Side-chain swaps in a nanobody modelled against a RimJ/RimL family N-acetyltransferase

The target is a RimJ/RimL family protein N-acetyltransferase from Robiginitomaculaceae. Its site combines a helical surface with neighbouring strands and loops, mixing hydrophobic and charged side chains. All structures and binding outcomes described here come from computation, not experiment.

Target sequence: MREIIETENLVLRQLKDKDAMALSKYGSNFDIARMTGSFPHPFPLISAEFKIMHLRSMHERGLAYPYAITENGSDEMIGIMDLCRKSDEDTLEIGYWIAEPAWGKGYASEAGQAILAEADASLKPKKVIAGAFTDNPASHRVLEKMGFMPTGKTEMYFSMARMEKADSALFEREAVSIMNGG

Starting nanobody: QVQLVESGGSLVQPGGSLRLSCAASGRTDILYYMGWFRQAPGKEREFVAAIDLFDGIANYADSAKGRFTLSRDNTKNTVYLQMNSLKPDDTAVYYCAAAQSFWHIGSRSRYDYWGQGTQVTVSS

The predicted pose of the binder on its target:
């Protein structure tokens, strides 16, 4: 995976320790927290620091490929997109969030298409999976633009920010592979 | 690469208390969450509680709030579920689970490692 991925409107770069401030600030937005499943509400800076540190550590081990999303001409993180290896090692799971001021600009799909193209070229995963709450139609559209297909399955998911159960729709993307000898 | 071993399951009377423990071994440095799920006969495995191994913040299902407390020791390799005011509806096999990704804490399909379970029975 490349250290920097440039798109039309975005720069996807390696996470920095300072990105914890943006994560805490923007991730404290309840509409973001309720749709990620794992963000606490409120989101303390110390918790954000640990999440950034963990993502960077997992990247060093080849177990995750997190990127800070920034707009061209700015170094302020406005989101994270991460590909995490599952226990079967041939499957990646994608997770992301975009800061509320950056919504409605197509950034999630733009970043996701670029990251997945890079993963297809350099990691060659057999499959990428994702989950999105059934009441989050924006994320469903983003995943479809990134080439994910709904599996038709849902699972009960406990949302940290909502402090309640919510249904998560399961999505899969078959990655492009180069045919051996063919 | 991670092994989870539960202990502390027992028979208790309604209103009683019980403490479950889960010890992790192996590649524990890759773990982000540890927690508990439970499965009653004829039901799906459901989330009970999980703790962030870095900041120590625990999250609870509605059925556990106010009665159960999830904690960890200083080594982050063992978590404890203190269960108070137990009810017959709490009867289940309790499974320790651990995840290396922080994205989906409450989804059983996203937990990478599982223990074999410990039986809790609350009978009148």
């Amino acid at each position: 995976m490349r250290e920097i991925i440039e798109t039309e409107n975005l720069v996807l770069r390696q996470l920095k320790d300072k990105d914890a401030m943006a994560l805490s600030k923007y991730g404290s937005n309840f509409d973001i927290a309720r749709m990620t499943g794992s963000f606490p509400h409120p989101f303390p800076l110390i918790s954000a620091e640990f999440k950034i540190m963990h993502l960077r550590s997992m990247h060093e081990r080849g177990l995750a490929y997190p990127y800070a999303i920034t707009e061209n001409g700015s170094d302020e993180m406005i989101g994270i997109m991460d590909l995490c290896r599952k226990s079967d090692e041939d499957t990646l799971e994608i997770g992301y969030w975009i800061a509320e001021p950056a919504w409605g600009k197509g950034y999630a799909s733009e970043a996701g298409q670029a990251i997945l193209a890079e993963a297809d070229a350099s990691l060659k995963p057999k499959k990428v999976i994702a989950g999105a709450f059934t009441d989050n139609p924006a994320s469903h559209r983003v995943l479809e633009k990134m080439g994910f297909m709904p599996t038709g399955k849902t699972e009960m998911y406990f949302s940290m920010a909502r402090m309640e159960k919510a249904d998560s729709a399961l999505f899969e993307r078959e990655a492009v592979s180069i045919m051996n000898g063919g | 690469q991670v092994q989870l071993v539960e202990s502390g399951g027992s028979l208790v009377q309604p209103g009683g208390s019980l403490r479950l423990s889960c010890a992790a071994s192996g590649r524990t440095d890759i773990l982000y969450y540890m927690g508990w799920f439970r499965q009653a006969p004829g039901k799906e495995r459901e989330f009970v509680a999980a703790i962030d191994l870095f900041d120590g913040i625990a999250n609870y299902a509605d059925s556990a709030k106010g009665r159960f407390t999830l904690s960890r020791d200083n080594t982050k390799n063992t978590v404890y579920l203190q269960m108070n005011s137990l009810k017959p509806d709490d009867t289940a096999v309790y499974y320790c689970a651990a995840a290396q990704s922080f994205w989906h804490i409450g989804s059983r399909s996203r937990y990478d490692y599982w223990g074999q379970g410990t039986q809790v029975t609350v009978s009148s």

Numbering runs sequentially along each chain, not by an antibody scheme. Initially, the binder's CDR1 and CDR2 face the target's helical residues from Ser47 to Arg61, while CDR3 reaches across the strands, with its Trp103 against the target's Phe39, Ile80, Tyr96 and Trp97. Each design is compared with the parent sequence, the best so far.

1. S101K replaces a CDR3 serine that grazes the target's Cys84. Our model estimates that the swap diminishes binding, and it is dropped. The complex cannot be placed reliably, but a long, charged side chain may be too large here.

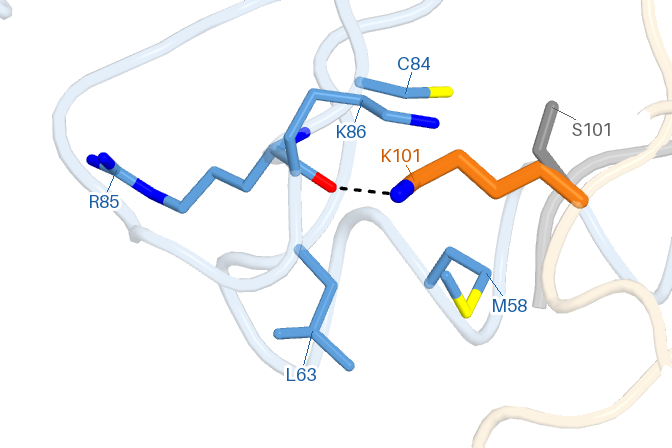
S101K near the target's Cys84, Arg85 and Lys86, with the old side chain gray, the new one orange and target residues blue. The close-ups each come from a single predicted structure, whose polar contacts are dashed; the description keeps to bonds found in a majority of the models.

2. I30S alters a CDR1 isoleucine resting on the target's Leu63. Scored against the parent sequence, its predicted binding is equivalent, and Ile30 stays. Serine only brushes the target's His54, Met58, Arg61 and Leu63, so the hydrophobic contact seems to contribute little.

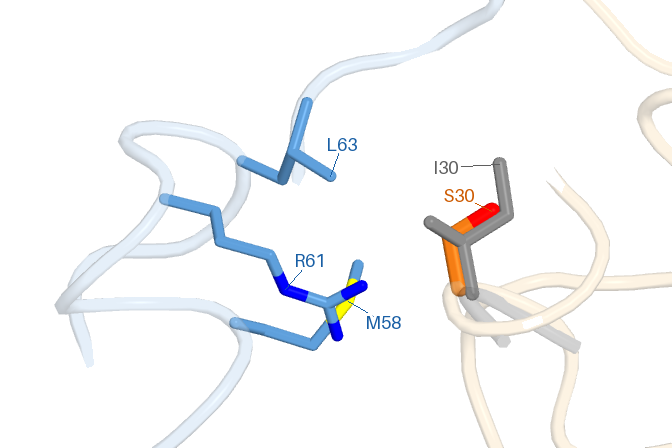
I30S near the target's Met58, Arg61 and Leu63.

3. F102H changes a CDR3 phenylalanine that lies against the target's Lys51 and Leu55 and hydrogen-bonds through its backbone to Ser38. Modelling suggests that the binder loses affinity, so the swap is discarded. No dependable pose emerges; a polar ring plausibly suits these greasy surroundings less well.

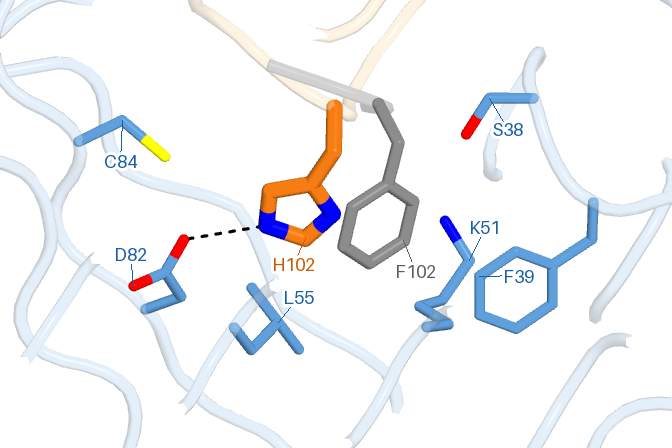
F102H with the target's Ser38, Phe39, Lys51 and Leu55.

4. D55R reverses the charge of a CDR2 aspartate that hydrogen-bonds to the target's Ser47 and touches Phe50. Against the parent sequence, this design loses on predicted affinity and is set aside. Its geometry is uncertain, though arginine may forfeit the hydrogen bond while bringing positive charge toward the target's Lys51.

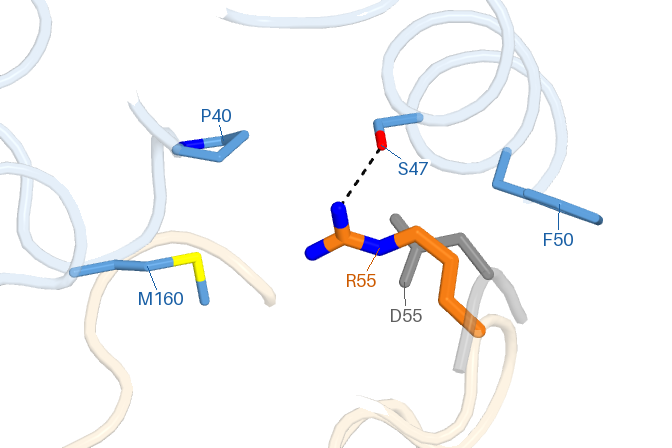
D55R with the target's Pro40, Ser47 and Phe50.

5. L31G and Y32H come together in CDR1. Leu31 skims the target's His54, while Tyr32 lies along Lys51 and His54 and hydrogen-bonds to the former. With both in place, the binder is expected to bind more loosely, and neither is kept. The pose is unresolved, and either a more flexible loop or the loss of tyrosine could be responsible.

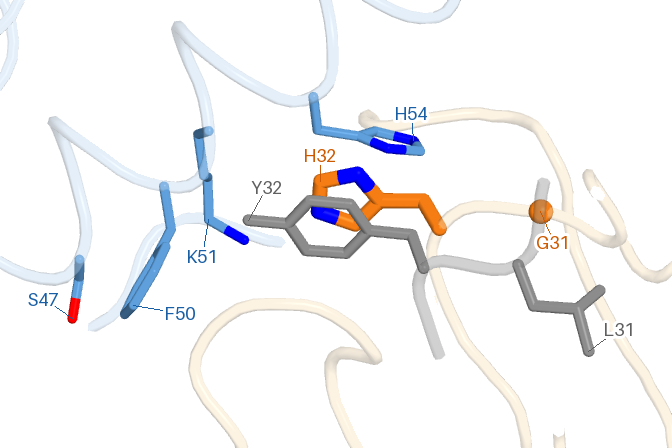
L31G and Y32H beside the target's Phe50, Lys51 and His54.

6. A99R and R110L both fall in CDR3, where Ala99 has no lasting target contact and Arg110 forms a salt bridge with the target's Glu93. Our model estimates that the pair boosts binding, and this design becomes the parent sequence. Arg99 takes over the bridge, despite the target's positive Lys86 nearby. Leu110 settles against the target's Glu93 and Ile129, with a backbone hydrogen bond to Lys86. The binder's Arg108 also gains a bridge to the target's Glu155, although Tyr32 and His104 lose hydrogen bonds. Keeping the charge pair while adding hydrophobic contact may explain the gain, but neither swap can be credited alone.

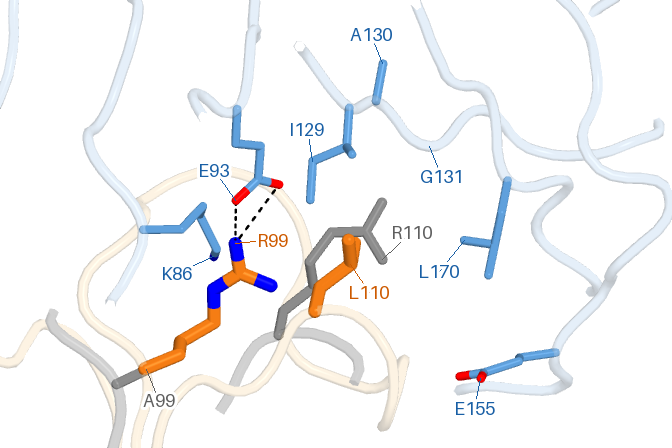
A99R and R110L with the target's Lys86, Glu93 and Ile129.

7. Y113L replaces a CDR3 tyrosine leaning on the target's Ser87. Its computed binding is judged far worse than that of the parent sequence, so tyrosine remains. No trustworthy pose results. So modest a contact hardly explains the loss; the ring may also support the loop's shape.

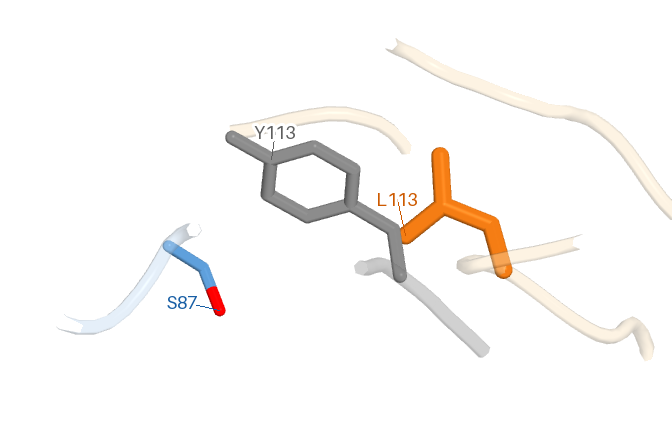
Y113L beside the target's Ser87.

8. R108P removes a CDR3 arginine that meets the target's Glu155 through a salt bridge, close contact and a backbone hydrogen bond. Modelling suggests that the binder gains affinity, and the swap is carried forward. Proline keeps only the close contact with that glutamate. Since polar interactions are lost, the benefit may instead come from proline stiffening the loop in a suitable shape.

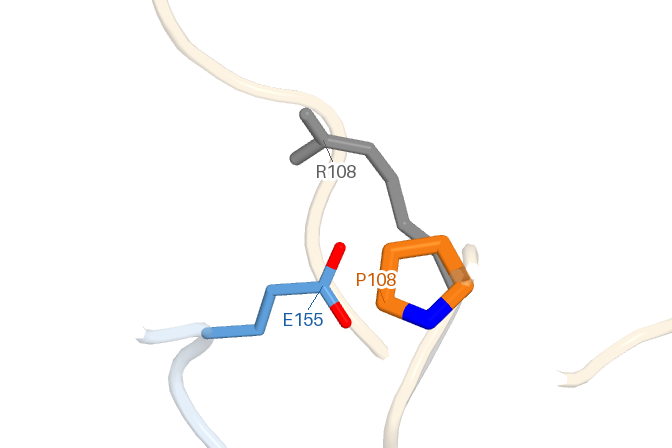
R108P beside the target's Glu155.

9. I105V shortens a CDR3 isoleucine that lightly touches the target's Gly37, Ser38, Tyr157 and Phe158. The design ties with the parent sequence on predicted affinity and is not retained. Valine sits against the target's Ser38, which the binder's Tyr33 now also engages, while the binder's Ile30 and Ser101 lose contacts. These shifts may roughly cancel.

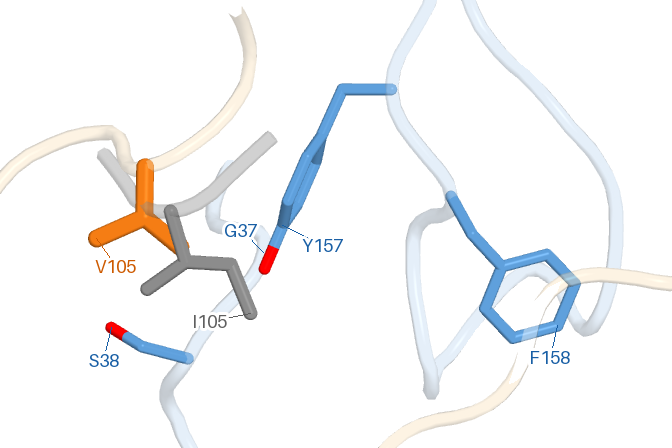
I105V with the target's Gly37, Ser38, Tyr157 and Phe158.

10. R27K changes a CDR1 arginine lying close to the like-charged Arg61 of the target. With lysine there, the binder is expected to bind more tightly, and the swap joins the parent sequence. Lys27 makes no steady target contact, so relief of repulsion is a plausible cause, even though it remains positive. Elsewhere, the binder's Asp55 closes against the target's Ser47, and Gln100 contacts Cys84 and trades a hydrogen bond to the backbone of Arg85 for one to that of Leu63.

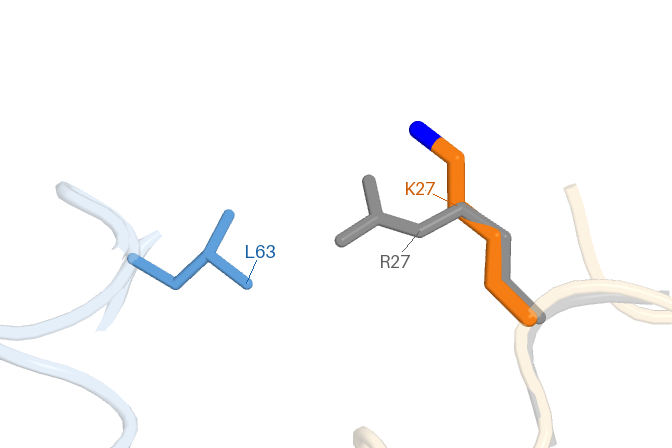
R27K near the target's Leu63.

11. G106K adds a side chain to a CDR3 glycine in faint contact with the target's Tyr157. Our model estimates that binding increases, and the swap is kept. Lysine merely grazes the target's Gly37, but the binder's Trp103 gains contact with the target's Thr36. The effect is probably indirect, perhaps through reduced backbone freedom.

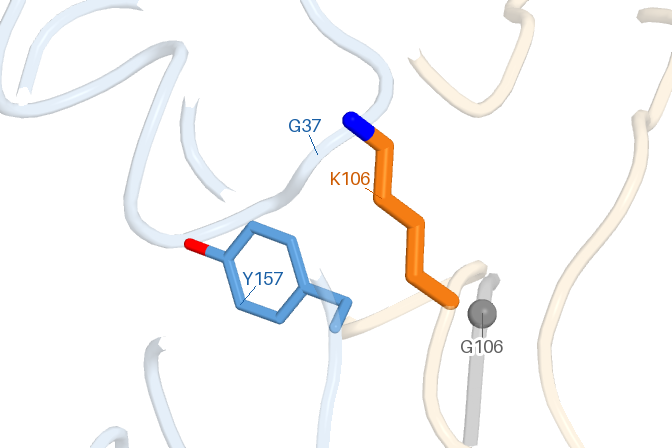
G106K with the target's Gly37 and Tyr157.

12. D29S and F102L pair a CDR1 swap with a CDR3 swap. Asp29 forms a salt bridge with the target's Arg61, and Phe102 lies against Phe39, Lys51 and Leu55. Predicted binding is judged equivalent, leaving the parent sequence unchanged. Ser29 hydrogen-bonds to the same arginine. Leu102 preserves the backbone hydrogen bond to the target's Ser38 and contacts Lys51, His54 and Leu55. A nonpolar side chain may suffice at position 102, although the paired swaps could offset each other.

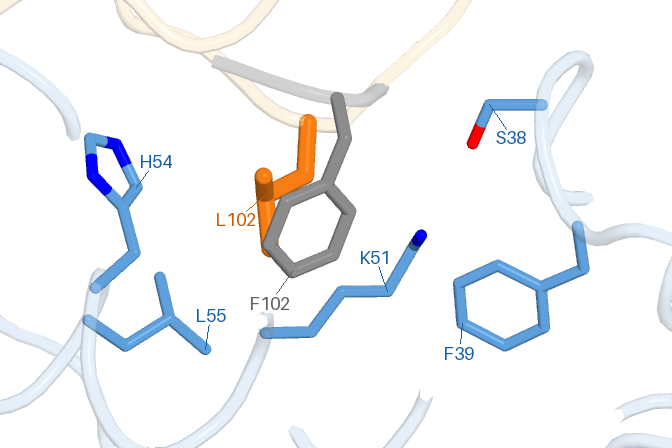
F102L with the target's Phe39, Lys51, His54 and Leu55.

13. I105V returns in the current parent sequence, where Ile105 rests against the target's Gly37 and Ser38. Modelling suggests that the binder retains its affinity, and isoleucine stays. Valine makes the same contacts, so the extra methyl group appears dispensable.

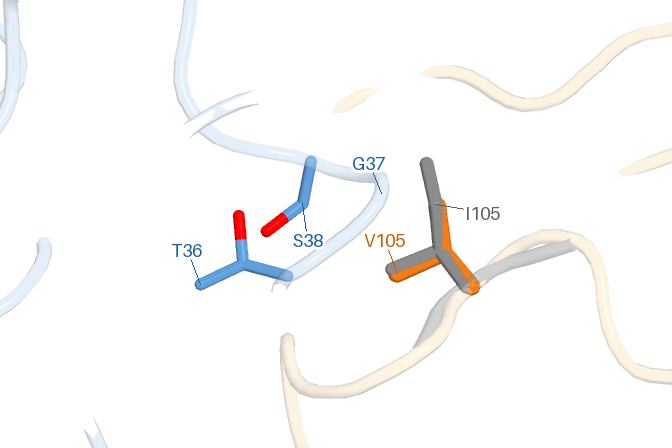
I105V with the target's Thr36, Gly37 and Ser38.

14. D55S and F102Y alter CDR2 and CDR3. Asp55 touches the target's Ser47 and Phe50, hydrogen-bonding to the serine, while Phe102 contacts Phe39, Lys51 and Leu55. Against the parent sequence, the design loses heavily on predicted affinity and is abandoned. Ser55 has no stable target contact. Tyr102 touches the target's Thr36, Phe39 and Leu55, but loses Lys51 and the backbone hydrogen bond to Ser38. Either a missing carboxylate or a poorly accommodated hydroxyl could be responsible, in keeping with the results for D55R and F102H.

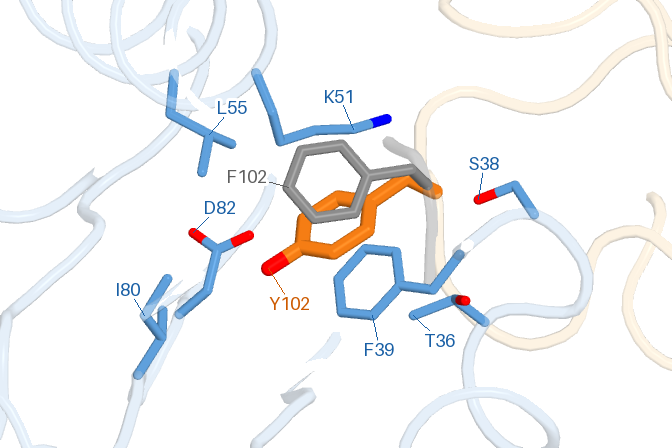
F102Y with the target's Thr36, Ser38, Phe39, Lys51 and Leu55.

15. H104Y enlarges a CDR3 histidine that hydrogen-bonds to the backbone of the target's Met35, Thr36 and Gly131. With tyrosine, the binder is expected to bind about as before, so the swap is not taken up. The bonds to the target's Thr36 and Gly131 survive, while that to Met35 disappears. Either polar ring seems able to serve here.

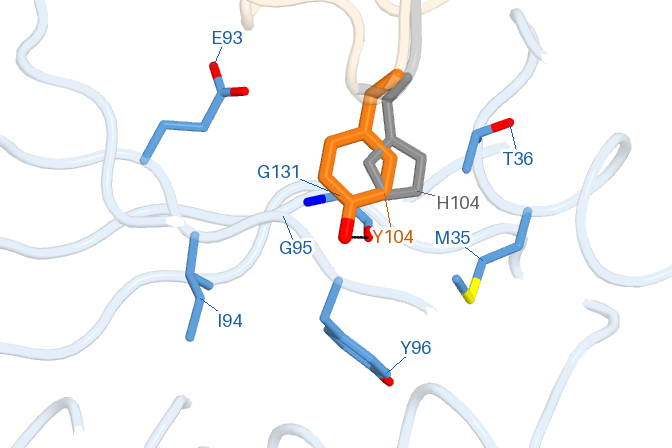
H104Y with the target's Met35, Thr36 and Gly131.

16. D29W replaces the CDR1 aspartate that pairs with the target's Arg61. Our model estimates that binding is essentially unchanged, and aspartate remains. Tryptophan spreads over the target's Met58, Arg61 and Leu63, while the binder's Ile30 loses contact with Met58. The new surface may compensate for the salt bridge, or, as D29S also allows, that bridge may matter little.

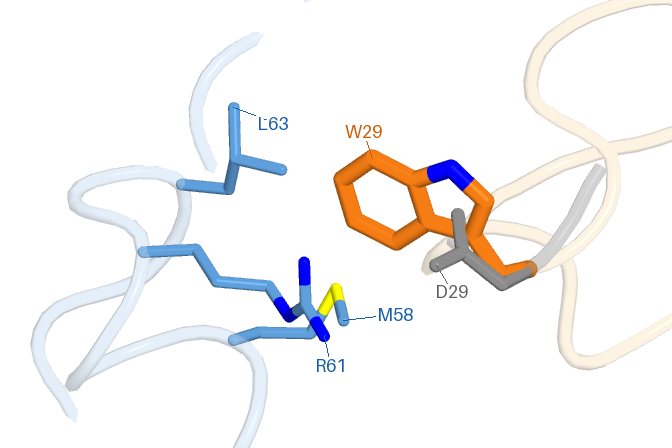
D29W with the target's Met58, Arg61 and Leu63.

17. L110V shortens the CDR3 leucine lying against the target's Glu93 and Ile129. Its computed binding is judged equivalent to that of the parent sequence, which keeps leucine. Valine holds the Glu93 contact and the backbone hydrogen bond to the target's Lys86 but no longer reaches Ile129, suggesting that this last contact is minor.

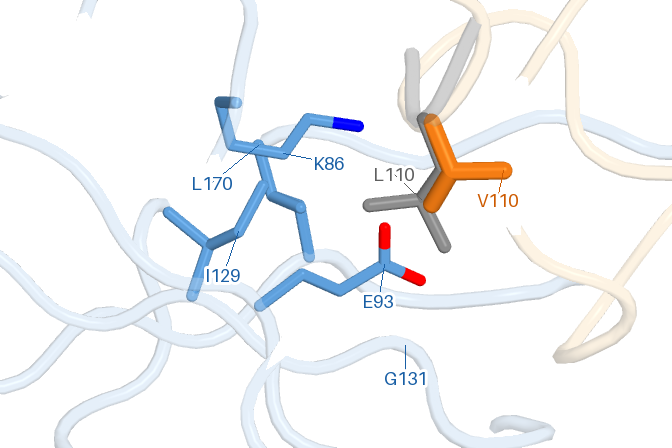
L110V with the target's Lys86, Glu93 and Ile129.

18. Y32V removes the CDR1 ring that covers the target's Phe50, Lys51 and His54 and hydrogen-bonds to the Lys51 backbone. Modelling suggests that the binder loses a great deal of affinity, and the swap is rejected. Valine reaches only the target's His54, and the binder's Asp55 loses its hydrogen bond to Ser47. Tyrosine's size and hydroxyl probably both help it span this helix, consistent with the earlier loss involving Y32H.

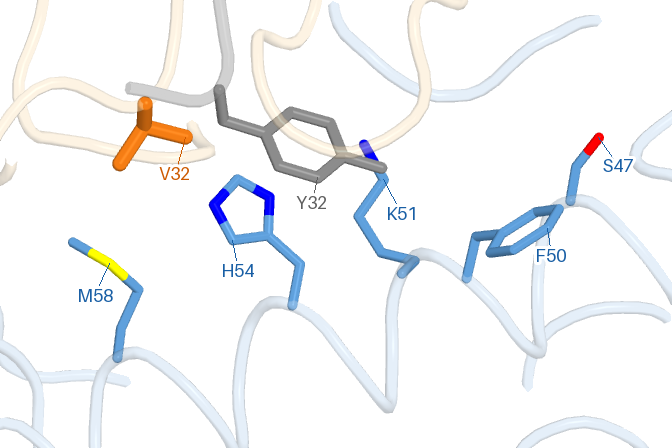
Y32V with the target's Phe50, Lys51 and His54.

The best overall is design 11, carrying R27K, A99R, G106K, R108P and R110L. Its interface is modelled with confidence, and it is predicted to bind far better than the starting nanobody.

Final sequence: QVQLVESGGSLVQPGGSLRLSCAASGKTDILYYMGWFRQAPGKEREFVAAIDLFDGIANYADSAKGRFTLSRDNTKNTVYLQMNSLKPDDTAVYYCAARQSFWHIKSPSLYDYWGQGTQVTVSS

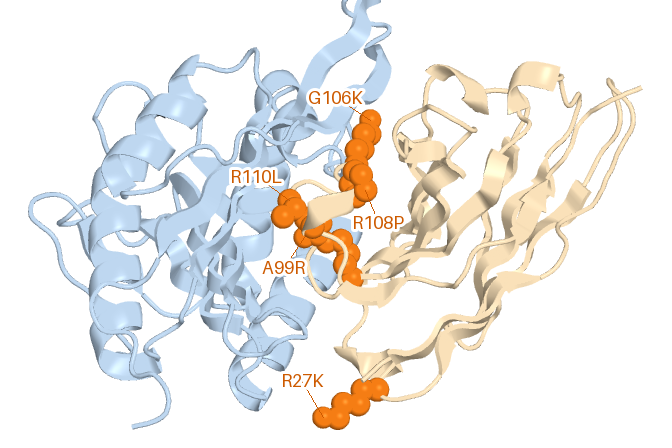
The final complex, with the target pale blue, the binder pale orange and side chains differing from the start as orange spheres.

Against the target's helix, the predictions favor tyrosine at binder position 32, aspartate at 55 and a nonpolar side chain at 102. The binder's Trp103 is never varied, but its contacts from the target's Thr36 and Phe39 to Trp97 suggest an anchor. Elsewhere in CDR3, they favor Arg99 facing the target's Glu93 together with an aliphatic residue at 110, plus Lys106, Pro108 and Tyr113, which may act through loop shape. Binder positions 29, 30, 104 and 105 tolerate the swaps tried. The predictions argue against arginine at 27 or 55, lysine at 101, histidine at 102, and giving up the tyrosine at 32 or 113.